# Shaping a nanobody against a DUF1573 protein

A surface of β-strands and loops poses a chemical trade-off. Burying its nonpolar side chains is favorable, but any polar group stripped of water along the way needs a new partner. Here the surface belonged to a DUF1573 domain-containing protein from the PVC group of bacteria, and the binder was a nanobody. All structures and binding outcomes came from computation, with nothing measured in an assay.

Target sequence, possibly a single domain: MKTNLLPALLLATAGVLSIQAQEPAAPAALSPKIVCAAPVYDFGETNNTGFIEHDFPIRNEGTLSLEIRGVSATCGCTAVKPSQDVIPPGGEASIRARLDLRGRNGVQIKTITVQSNDPQTPTLSLQLKGTAVQALRAQPPSLFFGRVEPNAVRNRTFDIIAAQGPIQITGVRTDNPGLVVAPVAPEAGADGSSHRFELTLDAALPEGNINGSIFVKTDRADLPELAIPVAAYIVNAAEPAPAVETTPGP

Starting nanobody: QVQLQESGGGLVQAGGSLRLSCAASGTPLSIRPVGWYRQAPGKERELVAGISPDGSTKYADSVKGRFTISRDNAKNTVYLQMNSLKPEDTAVYYCAVVVDVFTYRASDVGYWGQGTQVTVSS

Co-folded model of the target and the binder:
């Protein structure tokens, strides 16, 4: 890049021993200069259950005050100007960025754009990148029974699948005691990367809408509980037929 | 309506035995984890023993080797056989249906029985 801004070079013309400076010292450039030494933050493979937060350090390596005029980010990522948006020569500030990985899978590349009064770099690009992974999932992801008539099937199986090899399931609970979960014995040769369970809608559930969740805990401390939504509309049995009156024959 | 009815409690001398029963109505116990819990005066309710639908059992360290939990699916009843009773076993004993597959914490209980008193005299 041909720079229009040259820092004053006090080569000691150090040539101290020489009156012939090979490169005469240029006057100090009078401008701000925005610099980020690490403009790309790679968050690696990260589970999609949370957020990425990162502070991008910004320096003013120029000779005039640097003014941060705007900060924007691509959808799903937010970035904010520092509280002090005028940075003196040699000063520092941070651009805070936050990326919500919930609901995302695969490669994520998010651009943060910083606008300033630096005439050579009026727009500075910063980047968050990495891969959002779903380490633990349910199949199906939800258990929606719909309308449950008195003779309808009241059970369904679901699998807990670990994408990164075998996992131990350490807790499976529900927020409604009428939602009853039991494990299904694994098939011979199972390696523990998939665990099958059966949900049963208890006969004592009241008529009407039932909403609840199954919560699954594992031996992975880095993974939060997995929640599996459950819904059904329970229809009570038809009113029993009146008892047949038995007239004693004697 | 799910109801749990405990029976078999009472007064017994140290070293003796009691068999507690928990009969359920309104739901089969064969598809649910079931626990026996106890609460001594001034203490928190604690797990004594649990049995899961596959027949796996769990016991508190203080009762291992002395107490046995079992289930009779035909009678929809869970039992706690308590042998070699000690005064420290004195408590109200509660039958409970648990909503977690792998843990028996009291917070994981969906239905409690009313409790039966066990008193062990020295």
């Amino acid at each position: 890049m041909k720079t229009n801004l040259l820092p004053a070079l006090l080569l000691a013309t150090a040539g101290v021993l020489s009156i012939q400076a090979q490169e005469p010292a240029a006057p100090a450039a009078l401008s701000p200069k925005i610099v980020c030494a690490a403009p790309v933050y790679d968050f690696g493979e990260t589970n999609n259950t949370g957020f990425i937060e990162h502070d991008f350090p910004i320096r003013n390596e120029g000779t005039l005050s640097l003014e941060i005029r705007g900060v924007s980010a691509t959808c799903g990522c937010t970035a904010v100007k520092p509280s002090q948006d005028v940075i003196p020569p040699g000063g520092e500030a941070s651009i805070r960025a936050r990326l919500d990985l919930r609901g995302r899978n695969g490669v994520q590349i998010k651009t943060i754009t910083v606008q300033s009064n630096d005439p050579q770099t009026p727009t500075l690009s910063l980047q968050l990148k990495g891969t959002a992974v779903q380490a633990l999932r349910a199949q199906p992801p939800s258990l929606f029974f719909g309308r449950v008539e008195p003779n309808a099937v009241r059970n369904r199986t679901f699998d807990i699948i670990a994408a990164q090899g075998p996992i131990q399931i350490t807790g499976v609970r529900t927020d409604n005691p009428g939602l009853v979960v039991a494990p299904v014995a694994p098939e011979a040769g199972a390696d523990g990367s998939s665990h099958r369970f059966e949900l049963t809608l208890d006969a004592a559930l009241p008529e009407g809408n039932i909403n609840g969740s199954i919560f699954v805990k594992t031996d992975r401390a880095d993974l939060p509980e997995l929640a599996i939504p459950v819904a059904a509309y329970i229809v009570n049995a038809a009113e029993p037929a009146p008892a047949v009156e038995t007239t004693p024959g004697p | 309506q799910v109801q749990l009815q405990e029976s078999g409690g009472g007064l017994v001398q140290a070293g003796g035995s009691l068999r507690l029963s928990c009969a359920a109505s309104g739901t089969p116990l064969s598809i649910r984890p079931v626990g026996w819990y106890r609460q001594a005066p001034g203490k928190e309710r604690e797990l004594v023993a649990g049995i899961s639908p596959d027949g796996s059992t769990k016991y508190a360290d203080s009762v291992k080797g002395r107490f046995t939990i079992s289930r009779d699916n035909a009678k929809n009843t869970v039992y706690l056989q308590m042998n070699s009773l000690k005064p420290e076993d004195t408590a109200v004993y509660y039958c409970a249906v648990v909503v977690d597959v792998f843990t028996y914490r009291a917070s994981d209980v969906g239905y409690w029985g009313q409790g039966t008193q066990v008193t062990v005299s020295s």

Numbering runs sequentially along each chain, not by an antibody scheme. Every swap was made in the nanobody, and its binding loops are called CDR1, CDR2 and CDR3. The starting design had no reliably predicted position on the target.

## Round 1

For F102R and T103S, both in CDR3, predicted binding was lower than at the start. The swaps replaced an aromatic ring with a positive charge and removed a methyl group next door. Neither design docked convincingly, so no contacts could explain the difference, and the starting design was kept.

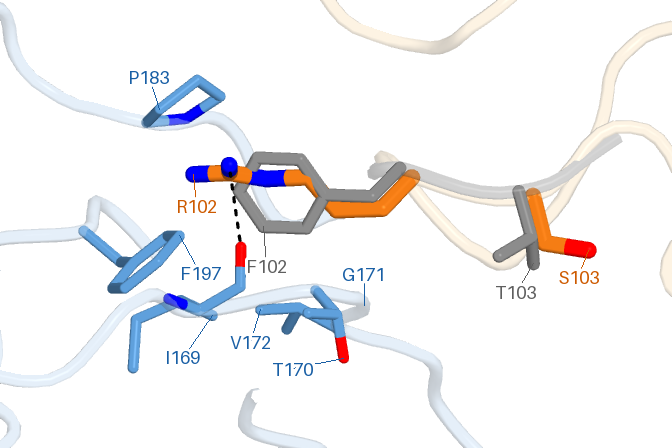
F102R and T103S near target I169, T170 and F197, with old side chains gray, new ones orange and target residues blue. Here and below, any dashes link polar atoms that lie close in one sampled model; the text counts only contacts that most of the models share.

## Round 2

With P53S in CDR2 and D100N, F102Y and A106P in CDR3, recognition of the target was predicted to improve greatly. A defined complex emerged. Binder Y102 lay against target I169, T170, G171, V172 and F197, a largely nonpolar patch suited to a ring. Binder N100 hydrogen-bonded to the target's V172 backbone and rested on its R173.

Binder S53 only grazed target A182 and P183, and P106 made no lasting contact. The contacts pointed toward positions 100 and 102, though no swap was isolated. All four were carried forward.

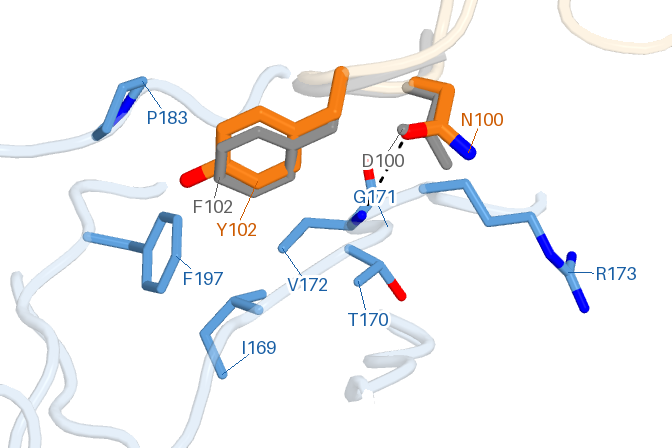
F102Y and D100N with target I169, G171, V172, R173 and F197.

## Round 3

The CDR1 swaps I31L and R32Y were computed to be strongly unfavorable for binding, and the defined pose vanished. Binder I31 and R32 had both leaned on target V180. R32 had also hydrogen-bonded to the target's P177 backbone and formed a salt bridge with its D202. Tyrosine cannot supply that positive charge, a plausible cause, although leucine's different branching may have contributed. The round 2 design stayed.

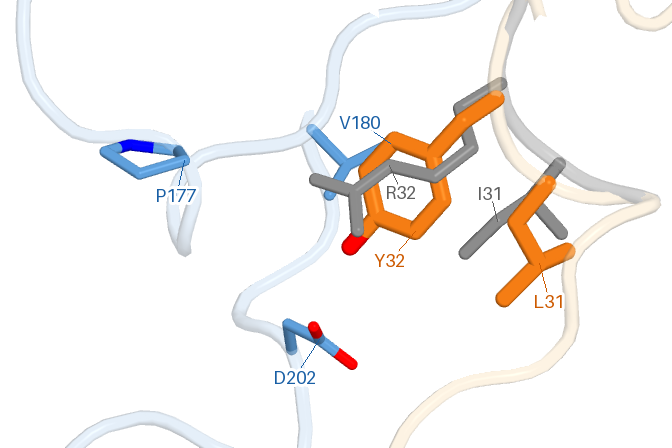
R32Y and I31L laid onto the earlier pose, with target P177, V180 and D202.

## Round 4

For R32Q in CDR1 and V101P in CDR3, predicted binding was far lower, with no dependable pose. Glutamine removed the charge that had paired with target D202. Binder V101 had nestled against target V172, V181 and P183 while forming a backbone-to-backbone hydrogen bond with V172. Proline lacks a backbone NH and restricts the chain, so it probably disturbed that pairing. Either swap could have been responsible, and both were dropped.

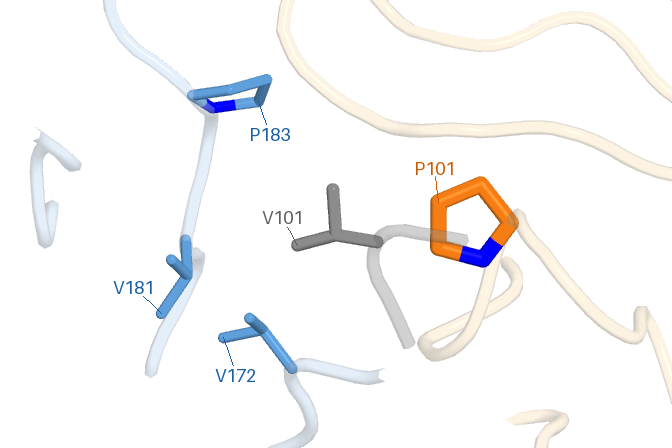
V101P laid onto the earlier pose, with target V172, V181 and P183.

## Round 5

With I31F, S53N, V101L and Y102F, spread over all three loops, recognition was predicted to deteriorate sharply. The model no longer settled on a complex. Larger side chains at binder positions 31 and 101 may have crowded target V180 and V181, while position 102 lost its hydroxyl and the lightly touching S53 grew. These effects could not be separated, and none of the swaps was kept.

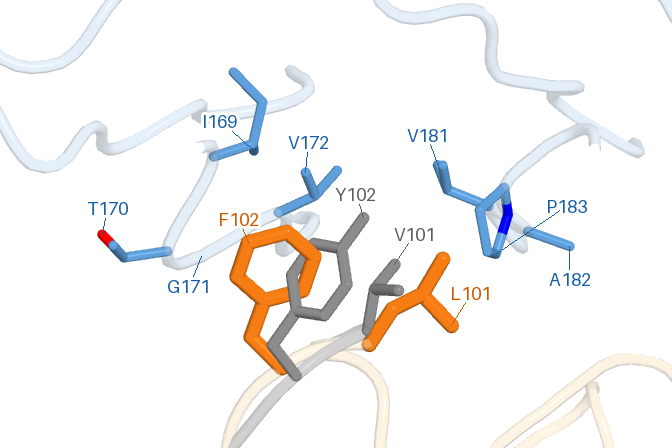
Y102F and V101L laid onto the earlier pose, with target I169, V172, V181 and P183.

## Round 6

P28N in CDR1 and Y111L in CDR3 had an unfavorable effect on modelled binding. Binder position 28 brushed target D202 before and after. Binder Y111 had rested on target P177, whereas leucine made no persistent contact. Aromatic faces pack well against proline rings, making this loss the likelier explanation. The round 2 design remained the best design so far.

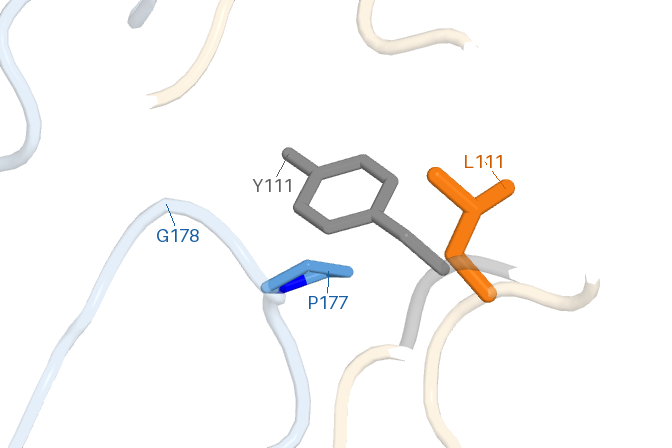
Y111L with target P177 and G178.

## Round 7

For P28R and P33Q, both in CDR1, predicted binding was higher. Binder R28 still only skimmed target D202, and position 33 stayed clear of the target. Elsewhere, binder I31 gained packing on target T200, while binder V99 lost a backbone hydrogen bond with target T174. Removing two prolines may have let CDR1 settle differently, but the swapped residues' own contacts did not explain the gain. Both swaps were carried forward.

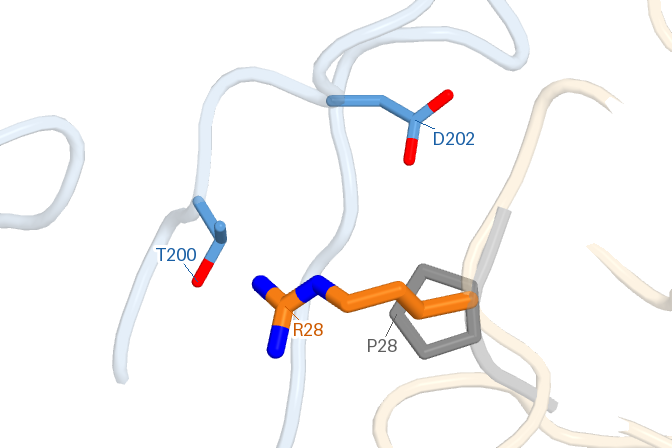
P28R with target T200 and D202.

## Round 8

With R28F and Q33N in CDR1, recognition was predicted to deteriorate greatly. Binder F28 grazed target D202 as arginine had, and N33 remained out of contact, but binder I31 lost its hold on target T200. Losing a positive charge near an aspartate may also have mattered, although there had been no salt bridge to break. The round 7 design was retained.

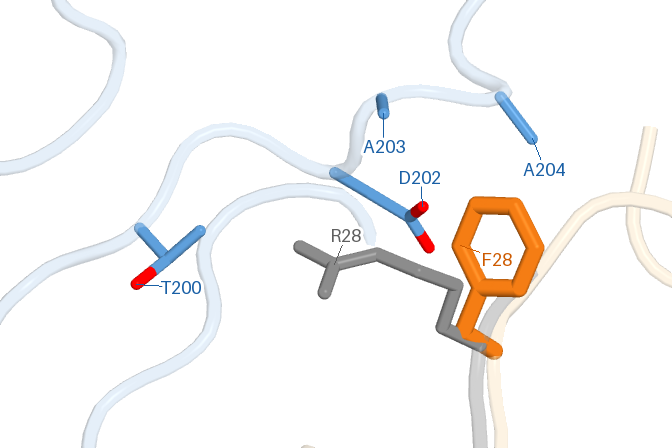
R28F with target T200, D202, A203 and A204.

## Round 9

R28F and Q33D in CDR1, together with R105S and P106V in CDR3, were computed to be highly unfavorable for binding. Binder F28 now packed on target A203, while the other three positions had no stable target contact before or after. Thus a new contact did not guarantee a better design. Altered charge or loop shape might have been at work, but the contacts left the drop unexplained. The swaps were discarded.

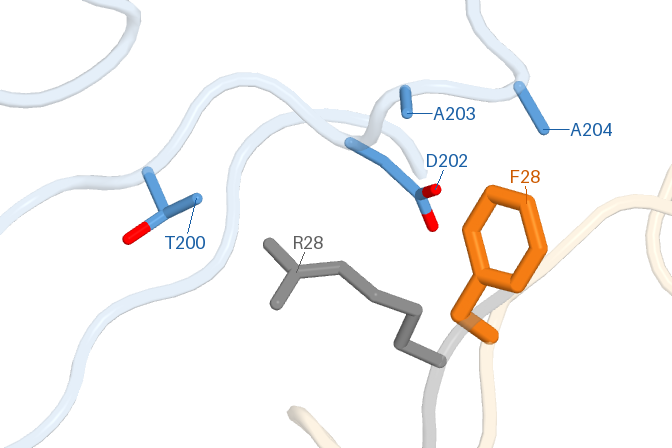
R28F with target A203 and nearby T200, D202 and A204.

## Round 10

For V99L and N100V in CDR3, predicted binding was higher. Binder L99 kept valine's contact with target P177. Binder V100 gave up asparagine's hydrogen bond to the target's V172 backbone and packed on its G171 and R173. Binder Y102 also traded target G171 and V172 for P183.

Valine favors extended backbones and can lie against the hydrocarbon part of an arginine, which may have outweighed the lost bond. The pair was carried forward, with the credit undivided.

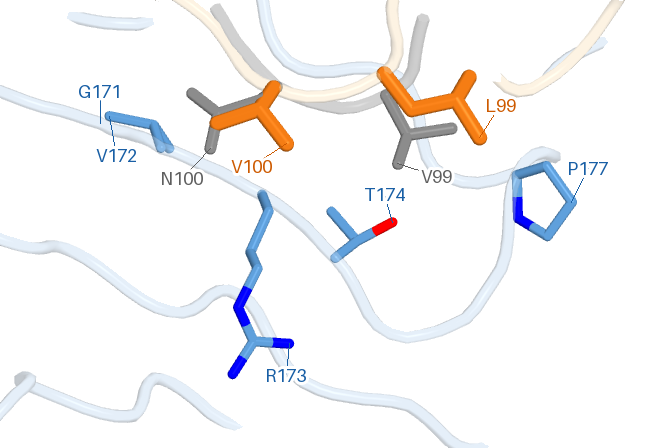
N100V and V99L with target G171, V172, R173, T174 and P177.

## Round 11

With S53T in CDR2 and L99F, V100F and Y102A in CDR3, recognition was predicted to fall steeply, and no reliable pose remained. Alanine removed the ring that had covered target I169, T170, P183 and F197. The phenylalanines added bulk beside target P177 and R173, while S53 had been peripheral. Lost packing and crowding were both plausible causes. The round 10 design stayed.

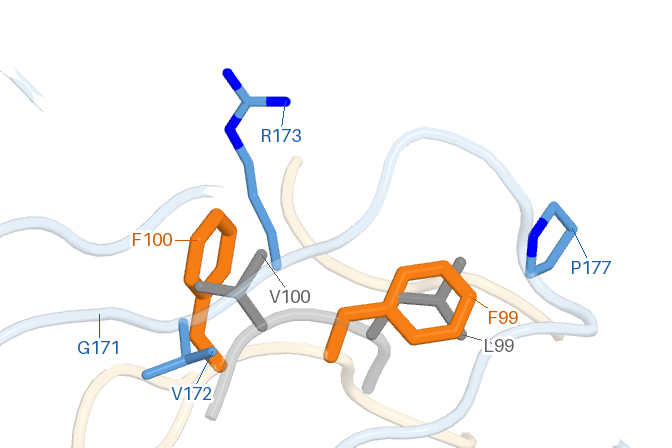
V100F and L99F laid onto the earlier pose, with target G171, V172, R173 and P177.

## Round 12

D54G in CDR2, with V100N, R105S and P106A in CDR3, had a strongly unfavorable effect on modelled binding. Binder N100 regained its hydrogen bond to the target's V172 backbone, and binder Y102 returned from target P183 to G171 and V172. Binder position 54 lost a faint touch on target P183, while 105 and 106 stayed out of contact. Restoring the bond was not enough, though the other swaps could have caused the decline. None was kept.

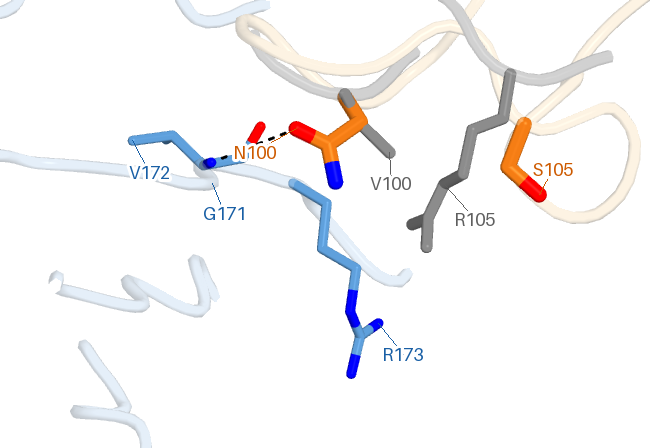
V100N and R105S with target G171, V172 and R173.

## Round 13

For G26L and T27N in CDR1 and V101P and T103I in CDR3, predicted binding was much lower, and the pose was lost. Binder T27 had hydrogen-bonded to target D202, whereas G26 and T103 had only skirted the target. Proline at 101 again accompanied a collapse, consistent with a need for backbone pairing with target V172, but again it came with other swaps. All were set aside.

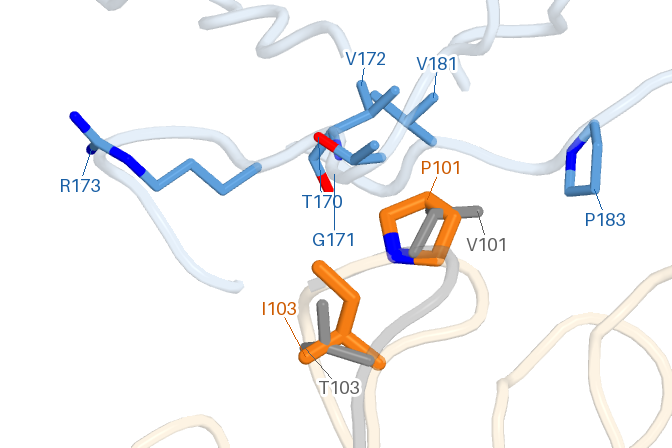
V101P and T103I laid onto the earlier pose, with target T170, V172, V181 and P183.

## Round 14

With G26N in CDR1 and Y111L in CDR3, recognition was predicted to deteriorate. Binder N26 brushed target D202 and A204 just as glycine had, while L111 lost the packing on target P177. Seeing this same loss beside a different partner swap than in round 6 strengthened the case for a ring at 111. The best design so far was unchanged.

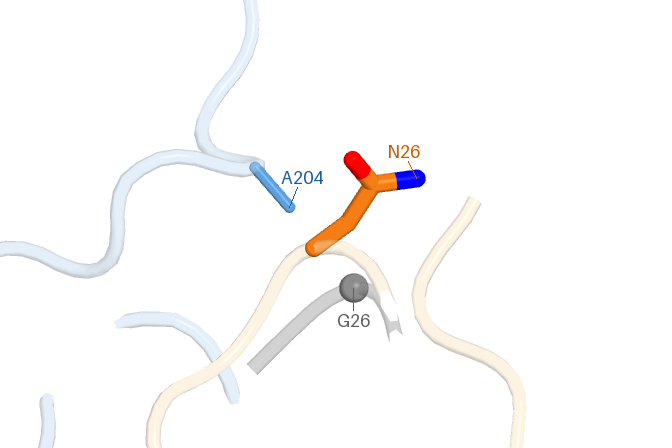
G26N with target A204.

## Round 15

I31H in CDR1 and V101F in CDR3 were computed to be very unfavorable for binding. Polar H31 only grazed target V180, A182 and T200, where isoleucine had packed on V180 and T200. Binder F101 preserved the backbone bond to target V172, but its packing moved from V172 to A182, retaining V181 and P183. Binder Y102 picked up target G171 and V172. Side-chain fit therefore seemed to matter even with the backbone bond intact. Neither swap was kept.

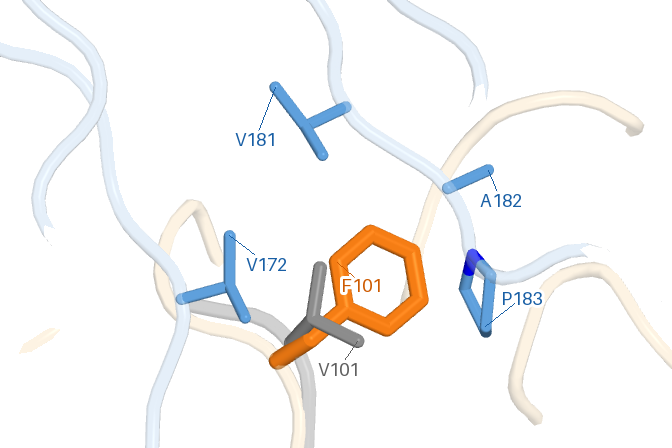
V101F with target V172, V181, A182 and P183.

## Round 16

For R28Q and I31N in CDR1 and L99T and Y102V in CDR3, predicted binding was far lower. Binder position 28 lost a light touch on target T200, and N31 merely brushed isoleucine's former partners. Binder T99 left target P177, while V102 kept target I169 and F197 but lost T170 and P183. The binder's R32 salt bridge and Y111 packing also disappeared. Smaller or more polar side chains apparently loosened the whole interface, and the swaps were discarded.

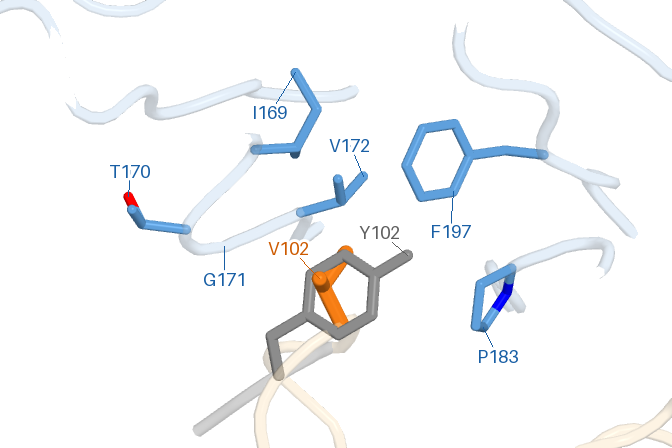
Y102V with target I169, T170, P183 and F197.

## Round 17

With G26S, T27S and R32Y in CDR1 and D54E in CDR2, recognition was predicted to deteriorate greatly, and the pose shifted. Binder Y32 still lay on target V180 but had neither the salt bridge to D202 nor the hydrogen bond to the P177 backbone. Binder S26 and S27 left the target, I31 lost target T200, and E54 grazed target P183 as aspartate had. Losing CDR1's polar anchors probably drove the decline, and the swaps were not kept.

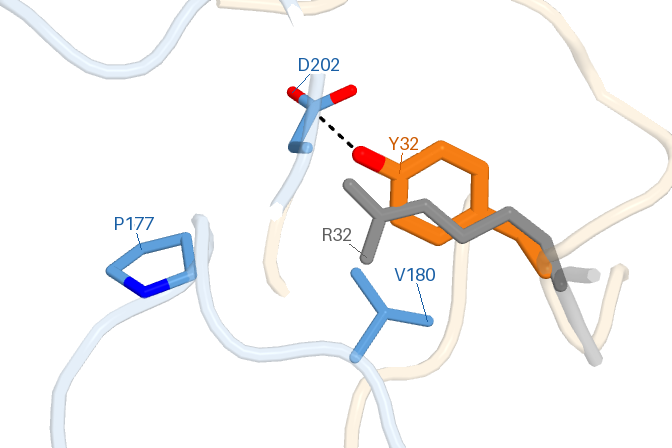
R32Y with target P177, V180 and D202.

## What the predictions favored

The best design overall came from round 10 and carried P28R, P33Q, P53S, V99L, D100V, F102Y and A106P. It had a confidently modelled interface and far better predicted binding than the start.

Final nanobody: QVQLQESGGGLVQAGGSLRLSCAASGTRLSIRQVGWYRQAPGKERELVAGISSDGSTKYADSVKGRFTISRDNAKNTVYLQMNSLKPEDTAVYYCAVVLVVYTYRPSDVGYWGQGTQVTVSS

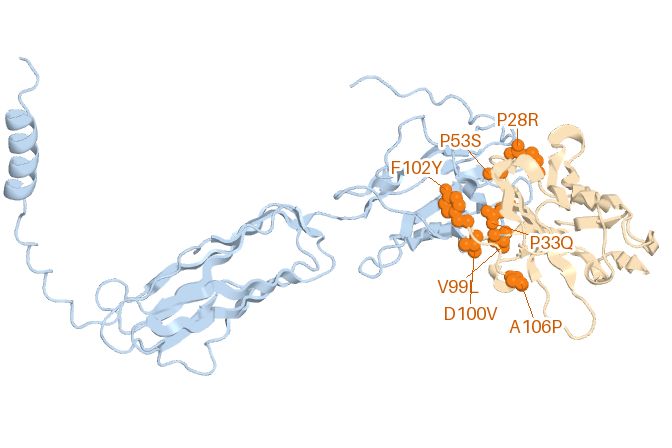
The whole final complex, with the target pale blue, the binder pale orange and side chains that differ from the start as orange spheres.

Because swaps always came in groups, preferences at single positions remained inferences. In CDR3, the predictions favored aliphatic L99 on target P177, compact V100 on target G171 and R173, and V101 pairing its backbone with target V172 while packing on V172, V181 and P183. They also favored aromatic rings, with Y102 across target I169, T170, P183 and F197, and Y111 on target P177.

In CDR1, they favored nonpolar I31 on target V180 and T200, the hydroxyl-bearing T27 bonded to target D202, and positively charged R32 reaching both D202 and the target's P177 backbone. R28 and Q33 were worth retaining despite making little or no contact.

The changes to avoid, by these predictions, were removing the charge at 32, putting proline at 101, adding bulk at 100 or 101, making 31 polar or aromatic, and giving up the rings at 102 or 111.